User: How does this starting minibinder sit on its target, glycerol-3-phosphatase from Maricaulis?

Binder: KKKKTKKEIRKFFRRLFRLFLVSFKFFLEAFKEMEKKKGELGTEEAKKELRKAVRTFLKYFFLIVLRRIRRFFR

Target: MRLDCEAVLFDMDGVLVNSNPAIEASWKAWCEVNGIDFAQMQPRLHGRKAVEVIRAFKPEADIEAEWQILIDQEMAMVGLTEPLPGAKDMLSALPEARWTIVTSAPLELARARLDAAGLPHPRLWVSARDVQRGKPAPDAFLLGAERLGHTPQDCLVIEDSRAGIEAALAGGFRSIMVGPDSETDPGASLRVLDLSGLTLFAGASGTLALATR

Predicted starting complex, target first:
Amino acid sequence: MRLDCEAVLFDMDGVLVNSNPAIEASWKAWCEVNGIDFAQMQPRLHGRKAVEVIRAFKPEADIEAEWQILIDQEMAMVGLTEPLPGAKDMLSALPEARWTIVTSAPLELARARLDAAGLPHPRLWVSARDVQRGKPAPDAFLLGAERLGHTPQDCLVIEDSRAGIEAALAGGFRSIMVGPDSETDPGASLRVLDLSGLTLFAGASGTLALATR
Amino acid sequence: KKKKTKKEIRKFFRRLFRLFLVSFKFFLEAFKEMEKKKGELGTEEAKKELRKAVRTFLKYFFLIVLRRIRRFFR
Repeated sequence: MRLDCEAVLFDMDGVLVNSNPAIEASWKAWCEVNGIDFAQMQPRLHGRKAVEVIRAFKPEADIEAEWQILIDQEMAMVGLTEPLPGAKDMLSALPEARWTIVTSAPLELARARLDAAGLPHPRLWVSARDVQRGKPAPDAFLLGAERLGHTPQDCLVIEDSRAGIEAALAGGFRSIMVGPDSETDPGASLRVLDLSGLTLFAGASGTLALATR
Repeated sequence: KKKKTKKEIRKFFRRLFRLFLVSFKFFLEAFKEMEKKKGELGTEEAKKELRKAVRTFLKYFFLIVLRRIRRFFR
């Protein structure tokens, strides 16, 4: 299967870097000290902005203060971060102007994770503070496409989370879902285990394409 | 602004200590899971990486502690 595009919008955590266990460790600690059952949170966690998760599970909190605690805890684990298979090769092969990262993480943490993983940084970012509504709202992906100068129909979104694929669908994007089959796929165009399952082509006129191996 | 009671101070530090223990427990579980996936669990390289990761954890955990102390006694 082959999907043509002008640009690629990457989620970071669970797509480019192996950070989901560290993210869960941080939230498990937060839940434990706040008397919240992590099992109730886990289905509503990945892909979402931290402030929206805090608001949902501890609405009485000083949300910015709690968010800073989580950022600090995740930074404490940043040294555990490794690239996921195929991530370095994919980002190195893409023209710099043709991709961005759209992450629910704050920019300082996202940069630190890429540095720890030895991955190149995008020329442009969309991070947690750039949008009011997080995934599954399409706002972050729409902003990423706008910043790259492309329409949603000309872009491919690569995501590992249900909320992220829902955001892509809501914005009119085609998408590739990465990760094991255990995560529910709400309607991605293609599914692979990781980026090493994809081949990048540069077509005539500079159009890009991603195809399964 | 109200002065903190002995009971409130004791509860605050008990919560900080618990935060450390719980956070460190889950940090170690995350480290083990990631090293197991690499096939390096128990190796000398994994032990070296653990020592580096623990130093980073303690540095940032100290920032958490400082912020919570400042907020509690504000």

Expert: Its two helices lie against a mostly helical surface. The first covers target Ala25, Ala29, Glu32, Gln73, Met77 and Leu80, while the second runs along target Asp72, Met75 and Ala76. All structures and outcomes here are computed, not measured.

User: Binder Phe26 rests on target Ala25, Lys28 and Ala29, and binder Lys38 pairs with target Glu82. Is predicted binding diminished in the p.Phe26Met + p.Lys38Gln candidate?

Expert: Yes, greatly, so the start remains the reference, our best design so far. No reliable binding arrangement emerges. Losing the ring, the salt bridge or both could be responsible.

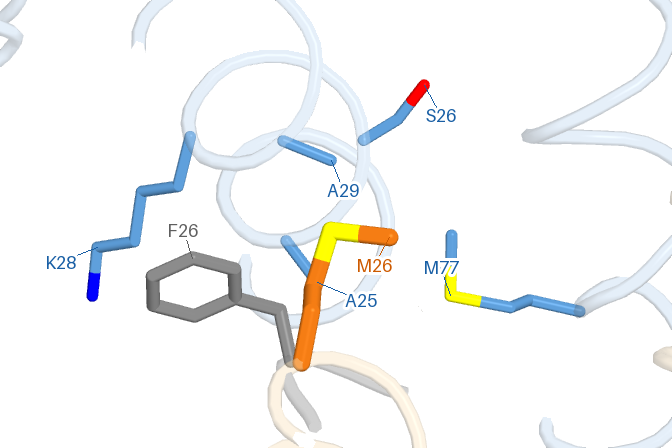
Mutation p.Phe26Met overlaid on the reference pose, old side chain gray and new orange, with target Ala25, Lys28 and Ala29 in blue. These views use one predicted model apiece and draw its polar contacts as dashes; a bond that most other predictions lack is treated as absent in the text.

User: Binder Val22 contacts target Ala29 and Glu32. Is p.Val22His better, worse or a tie?

Expert: Far worse, by prediction, with no dependable placement. Histidine is probably too bulky and polar to sit against target Ala29.

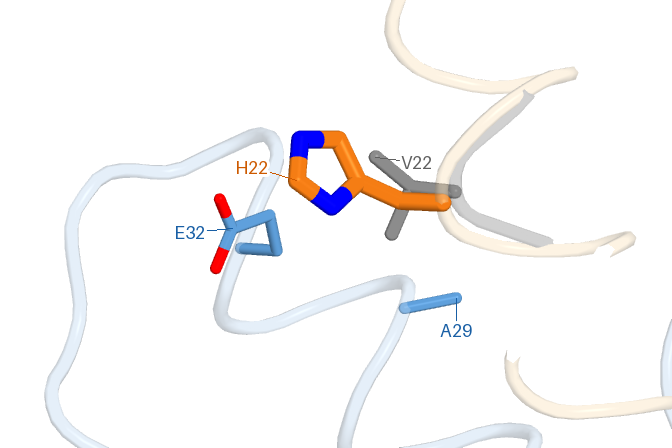
Mutation p.Val22His overlaid on the reference pose, beside target Ala29 and Glu32.

User: Binder Thr56 touches target Ala76, and binder Arg67 meets target Gln68 and forms a salt bridge with Asp72. Is p.Thr56Leu + p.Arg67Gln bad news?

Expert: Yes, predicted binding suffers. The leucine only grazes target Ala76 and Gly79, and the glutamine hardly reaches Asp72. Binder Arg18 also loses its bridge to target Glu32. The missing charge pairs may explain the drop.

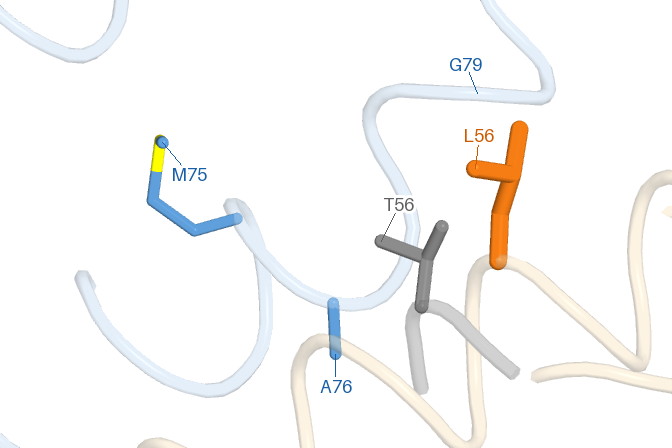
Mutation p.Thr56Leu with target Met75, Ala76 and Gly79.

User: Binder Phe26 covers target Ala25, Lys28 and Ala29, and binder Ile64 touches target Asp72 and Gln73. Is p.Phe26Lys + p.Ile64Phe deleterious?

Expert: No, it is predicted to be advantageous and becomes the reference. The lysine keeps the old packing and adds a salt bridge to target Glu32, while the phenylalanine lies against Asp72. Binder Thr56, Phe57 and Tyr60 gain contacts with target Gly79, Met77 and Val78, respectively. Binder Arg18 loses its bonds to target Glu32, and binder Glu33 leaves target Pro21. Lysine plausibly suits a site that offers both nonpolar packing and an acid, but neither mutation can be credited alone.

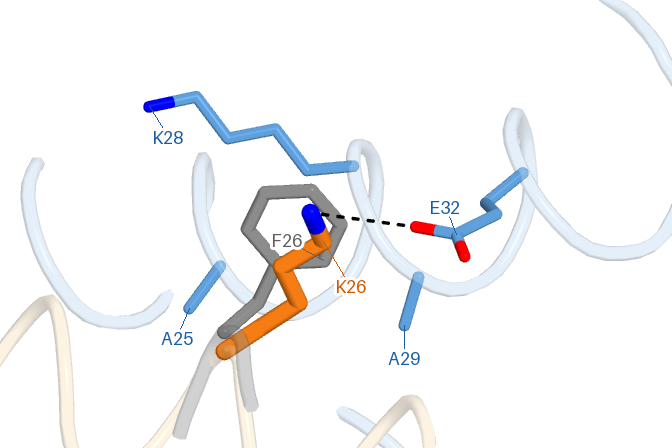
Mutation p.Phe26Lys with target Ala25, Lys28, Ala29 and Glu32.

User: Binder Tyr60 spans target Met75, Ala76 and Val78, and binder Phe64 meets target Asp72. Does p.Tyr60Thr + p.Phe64Leu diminish binding?

Expert: Yes, predicted binding falls sharply, and the binder's position becomes uncertain. The smaller side chains probably cannot cover the surface the rings did.

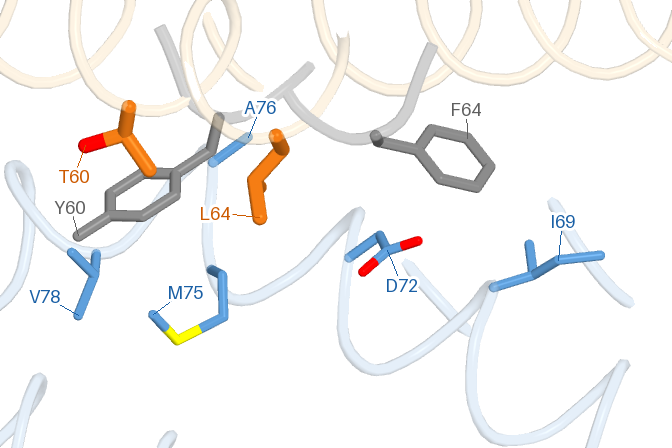
Mutations p.Tyr60Thr + p.Phe64Leu with target Ile69, Asp72, Met75, Ala76 and Val78.

User: Binder Phe57 sits on target Ala76 and Met77, and binder Tyr60 on target Met75, Ala76 and Val78. Tag p.Phe57Pro + p.Tyr60Pro as better, worse or tie.

Expert: Much worse in the prediction, with no convincing complex. The prolines remove both aromatic rings and, lacking a backbone amide hydrogen, likely disrupt the second helix.

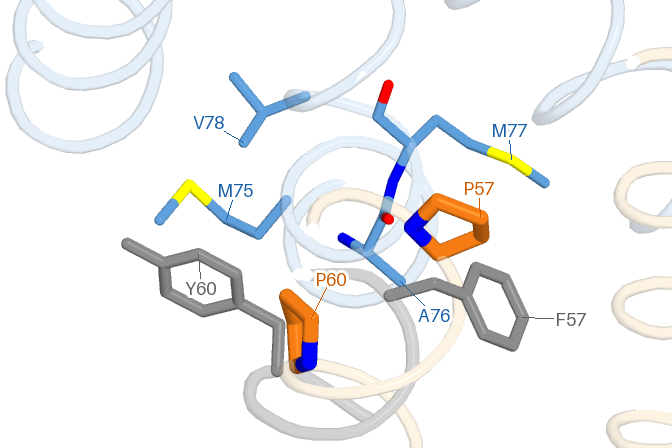
Mutations p.Phe57Pro + p.Tyr60Pro overlaid on the reference pose, beside target Met75 through Val78.

User: Binder Lys6 has no consistent target contact. Real talk, is p.Lys6Arg bad news?

Expert: No, the prediction is roughly neutral, and the reference stays. Arginine keeps the charge and likewise finds no lasting partner.

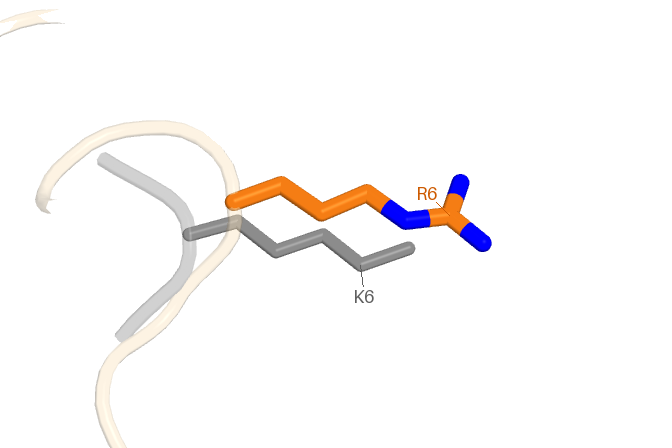
Mutation p.Lys6Arg, with no target residue near enough to draw.

User: Binder Ala53 just brushes target Gly79 and Leu80. Is p.Ala53Val deleterious?

Expert: Yes, it is predicted to be strongly deleterious. No trustworthy pose appears, perhaps because branched valine needs more room than this spot allows.

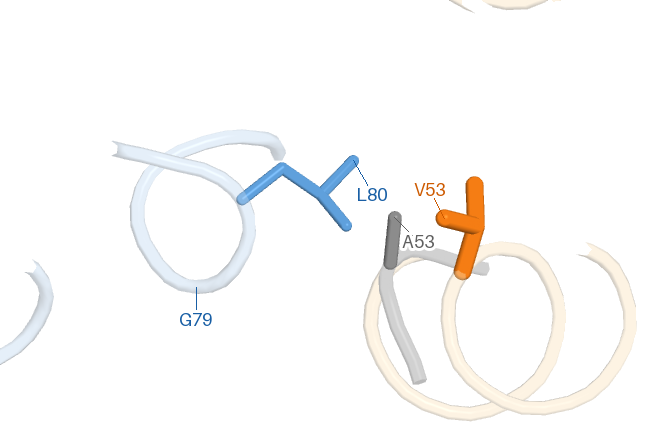
Mutation p.Ala53Val with target Gly79 and Leu80.

User: Binder Arg18 skims target Glu32 and Val33, while binder Phe57 presses on target Ala76 and Met77. Is binding diminished with p.Arg18Ala + p.Phe57Leu?

Expert: Yes, modelled binding is much diminished, with no clear docking position. Lost aromatic packing is a plausible cause, though the arginine may matter too.

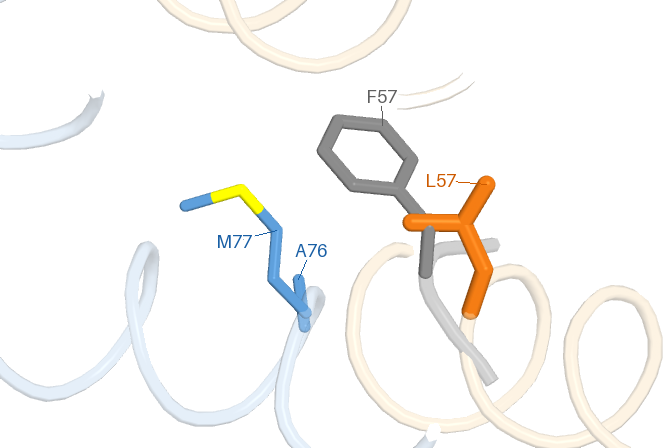
Mutation p.Phe57Leu with target Ala76 and Met77.

User: Binder Leu19 lightly touches target Val33 and Gln73. For p.Leu19Arg, better, worse or tie?

Expert: Far worse, as computed, and the binder cannot be placed reliably. A long, charged side chain may fit poorly near the target's nonpolar Val33 and Ile69.

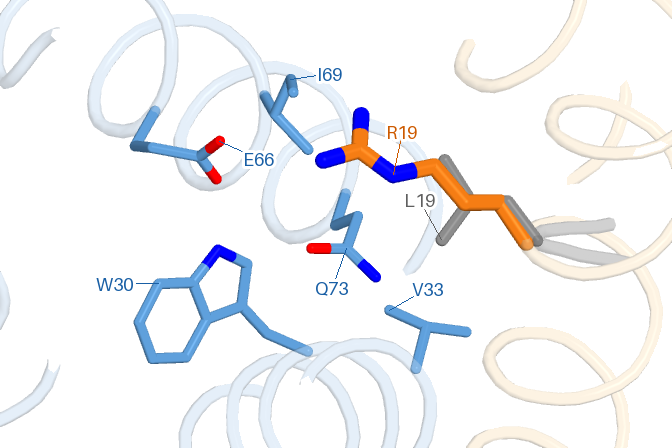
Mutation p.Leu19Arg overlaid on the reference pose, among target Trp30, Val33, Glu66, Ile69 and Gln73.

User: Binder Leu19 grazes target Val33 and Gln73, and binder Lys26 lies across target Ala25, Lys28 and Ala29 while pairing with Glu32. Is p.Leu19Gln + p.Lys26Arg bad news?

Expert: No, predicted binding is about level, so the reference holds. The glutamine brushes target Val33 and Ile69, the arginine preserves lysine's contacts, and binder Lys25 gains a bridge to target Glu32. Either long, positive side chain seems to serve at binder position 26.

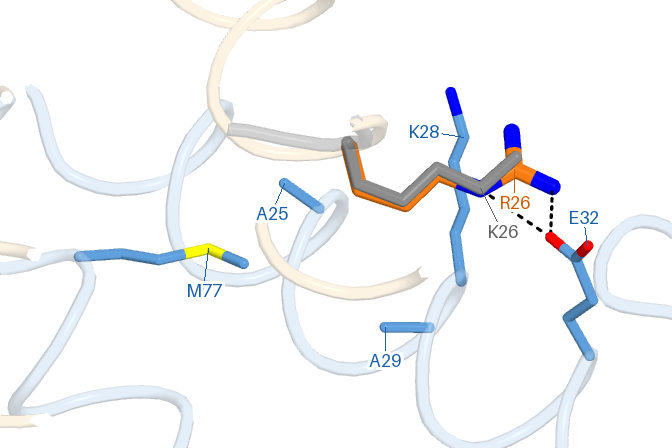
Mutation p.Lys26Arg with target Ala25, Lys28, Ala29 and Glu32.

User: Binder Leu19 skims target Val33 and Gln73, and binder Arg67 pairs with target Asp72. Is p.Leu19Ala + p.Arg67Tyr deleterious?

Expert: Yes, severely so in the prediction, leaving no credible pose. Tyrosine cannot replace the salt bridge, and alanine may leave a gap, but their effects cannot be separated here.

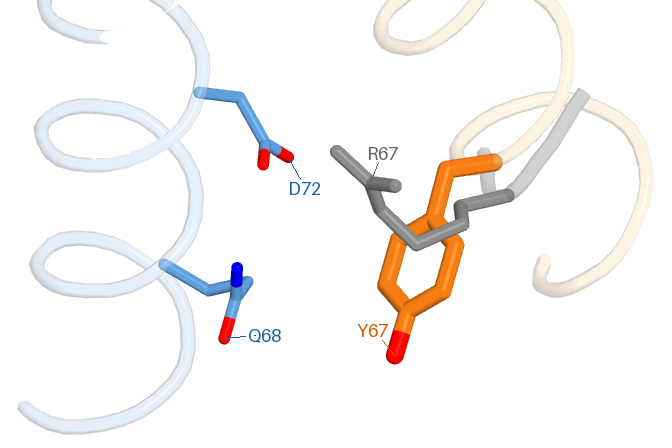
Mutation p.Arg67Tyr overlaid on the reference pose, beside target Gln68 and Asp72.

User: Binder Ser23 hydrogen-bonds to target Gln73. Is binding diminished with p.Ser23Thr?

Expert: No, predicted binding is enhanced, and this candidate becomes the reference. Threonine keeps the hydrogen bond and also nestles against target Gln73. Binder Leu19 settles onto target Ile69, although binder Phe57 loses target Met77. The added methyl probably fills spare space while the hydroxyl keeps its partner.

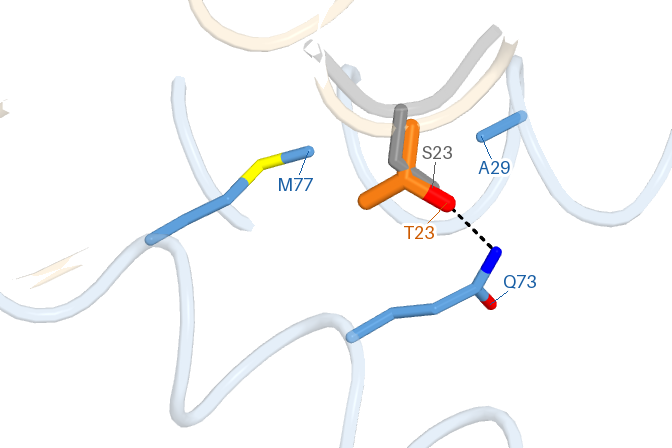
Mutation p.Ser23Thr with target Ala29, Gln73 and Met77.

User: Binder Ile9 has no stable target contact, and binder Thr56 rests on target Gly79. Tag p.Ile9Thr + p.Thr56Ile as better, worse or tie.

Expert: A predicted tie, so neither is kept. Binder position 9 still has no partner, and the new isoleucine meets target Gly79, suggesting that this contact needs no hydroxyl.

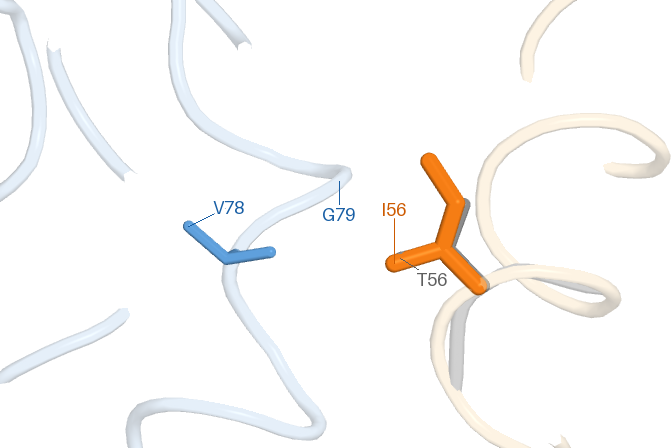
Mutation p.Thr56Ile with target Val78 and Gly79.

User: Binder Ala53 still only brushes target Gly79 and Leu80. Is p.Ala53Val bad news on the current reference?

Expert: Yes, predicted binding suffers badly. Valine does pack against both, and binder Arg67 gains target Gln68. However, binder Val22 loses its packing against target Glu32 and Val33, as does binder Thr23 against target Gln73. The extra bulk may lever the first helix away.

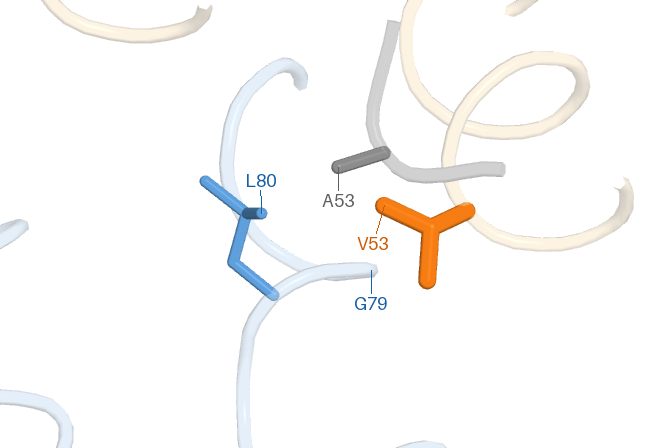
Mutation p.Ala53Val beside target Gly79 and Leu80.

User: Binder Arg67 forms a salt bridge with target Asp72. Is p.Arg67Ile deleterious?

Expert: Yes, the predicted loss is large, with no well-defined complex. Isoleucine lacks both charge and reach, and this lone mutation suggests that losing the arginine also hurt the earlier double mutants.

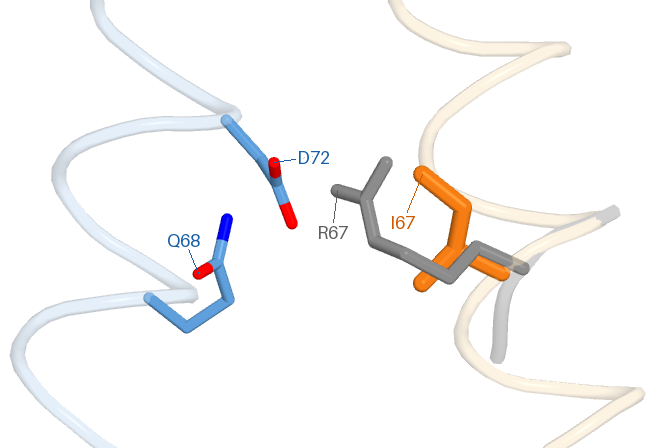
Mutation p.Arg67Ile overlaid on the reference pose, beside target Gln68 and Asp72.

User: Which design comes out best, and what does this target want?

Expert: The best carries p.Ser23Thr + p.Phe26Lys + p.Ile64Phe. It is predicted to bind far better than the start, through a confidently modelled interface.

Its sequence: KKKKTKKEIRKFFRRLFRLFLVTFKKFLEAFKEMEKKKGELGTEEAKKELRKAVRTFLKYFFLFVLRRIRRFFR

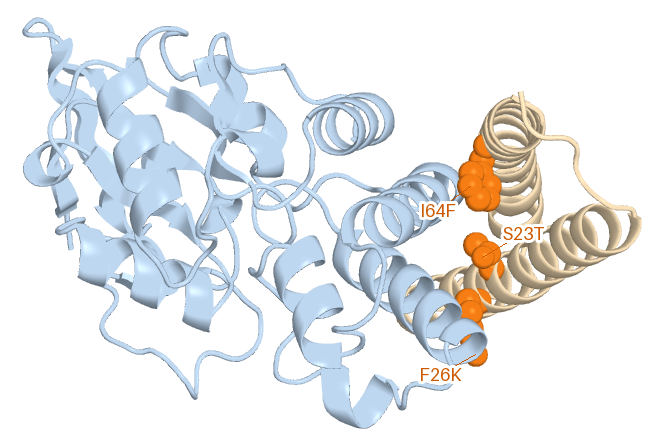
The final complex, target pale blue and binder pale orange, with the mutated side chains as orange spheres.

On the binder's first helix, the predictions favor compact Val22 against target Ala29, Thr23 bonding and packing with target Gln73, and lysine or arginine at 26 reaching target Glu32. Binder Phe27, Phe31 and Met34 cover target Leu80, and binder Lys38 pairs with target Glu82, though none is varied alone.

On the second helix, they favor small Ala53 and positive Arg67, the latter facing target Asp72. They also favor aromatic rings at binder positions 57, 60 and 64, over the target stretch from Asp72 to Val78, although that evidence comes from paired mutations.

They argue against histidine at binder position 22, arginine at 19, added bulk at 53, prolines in the second helix and an uncharged residue at 67.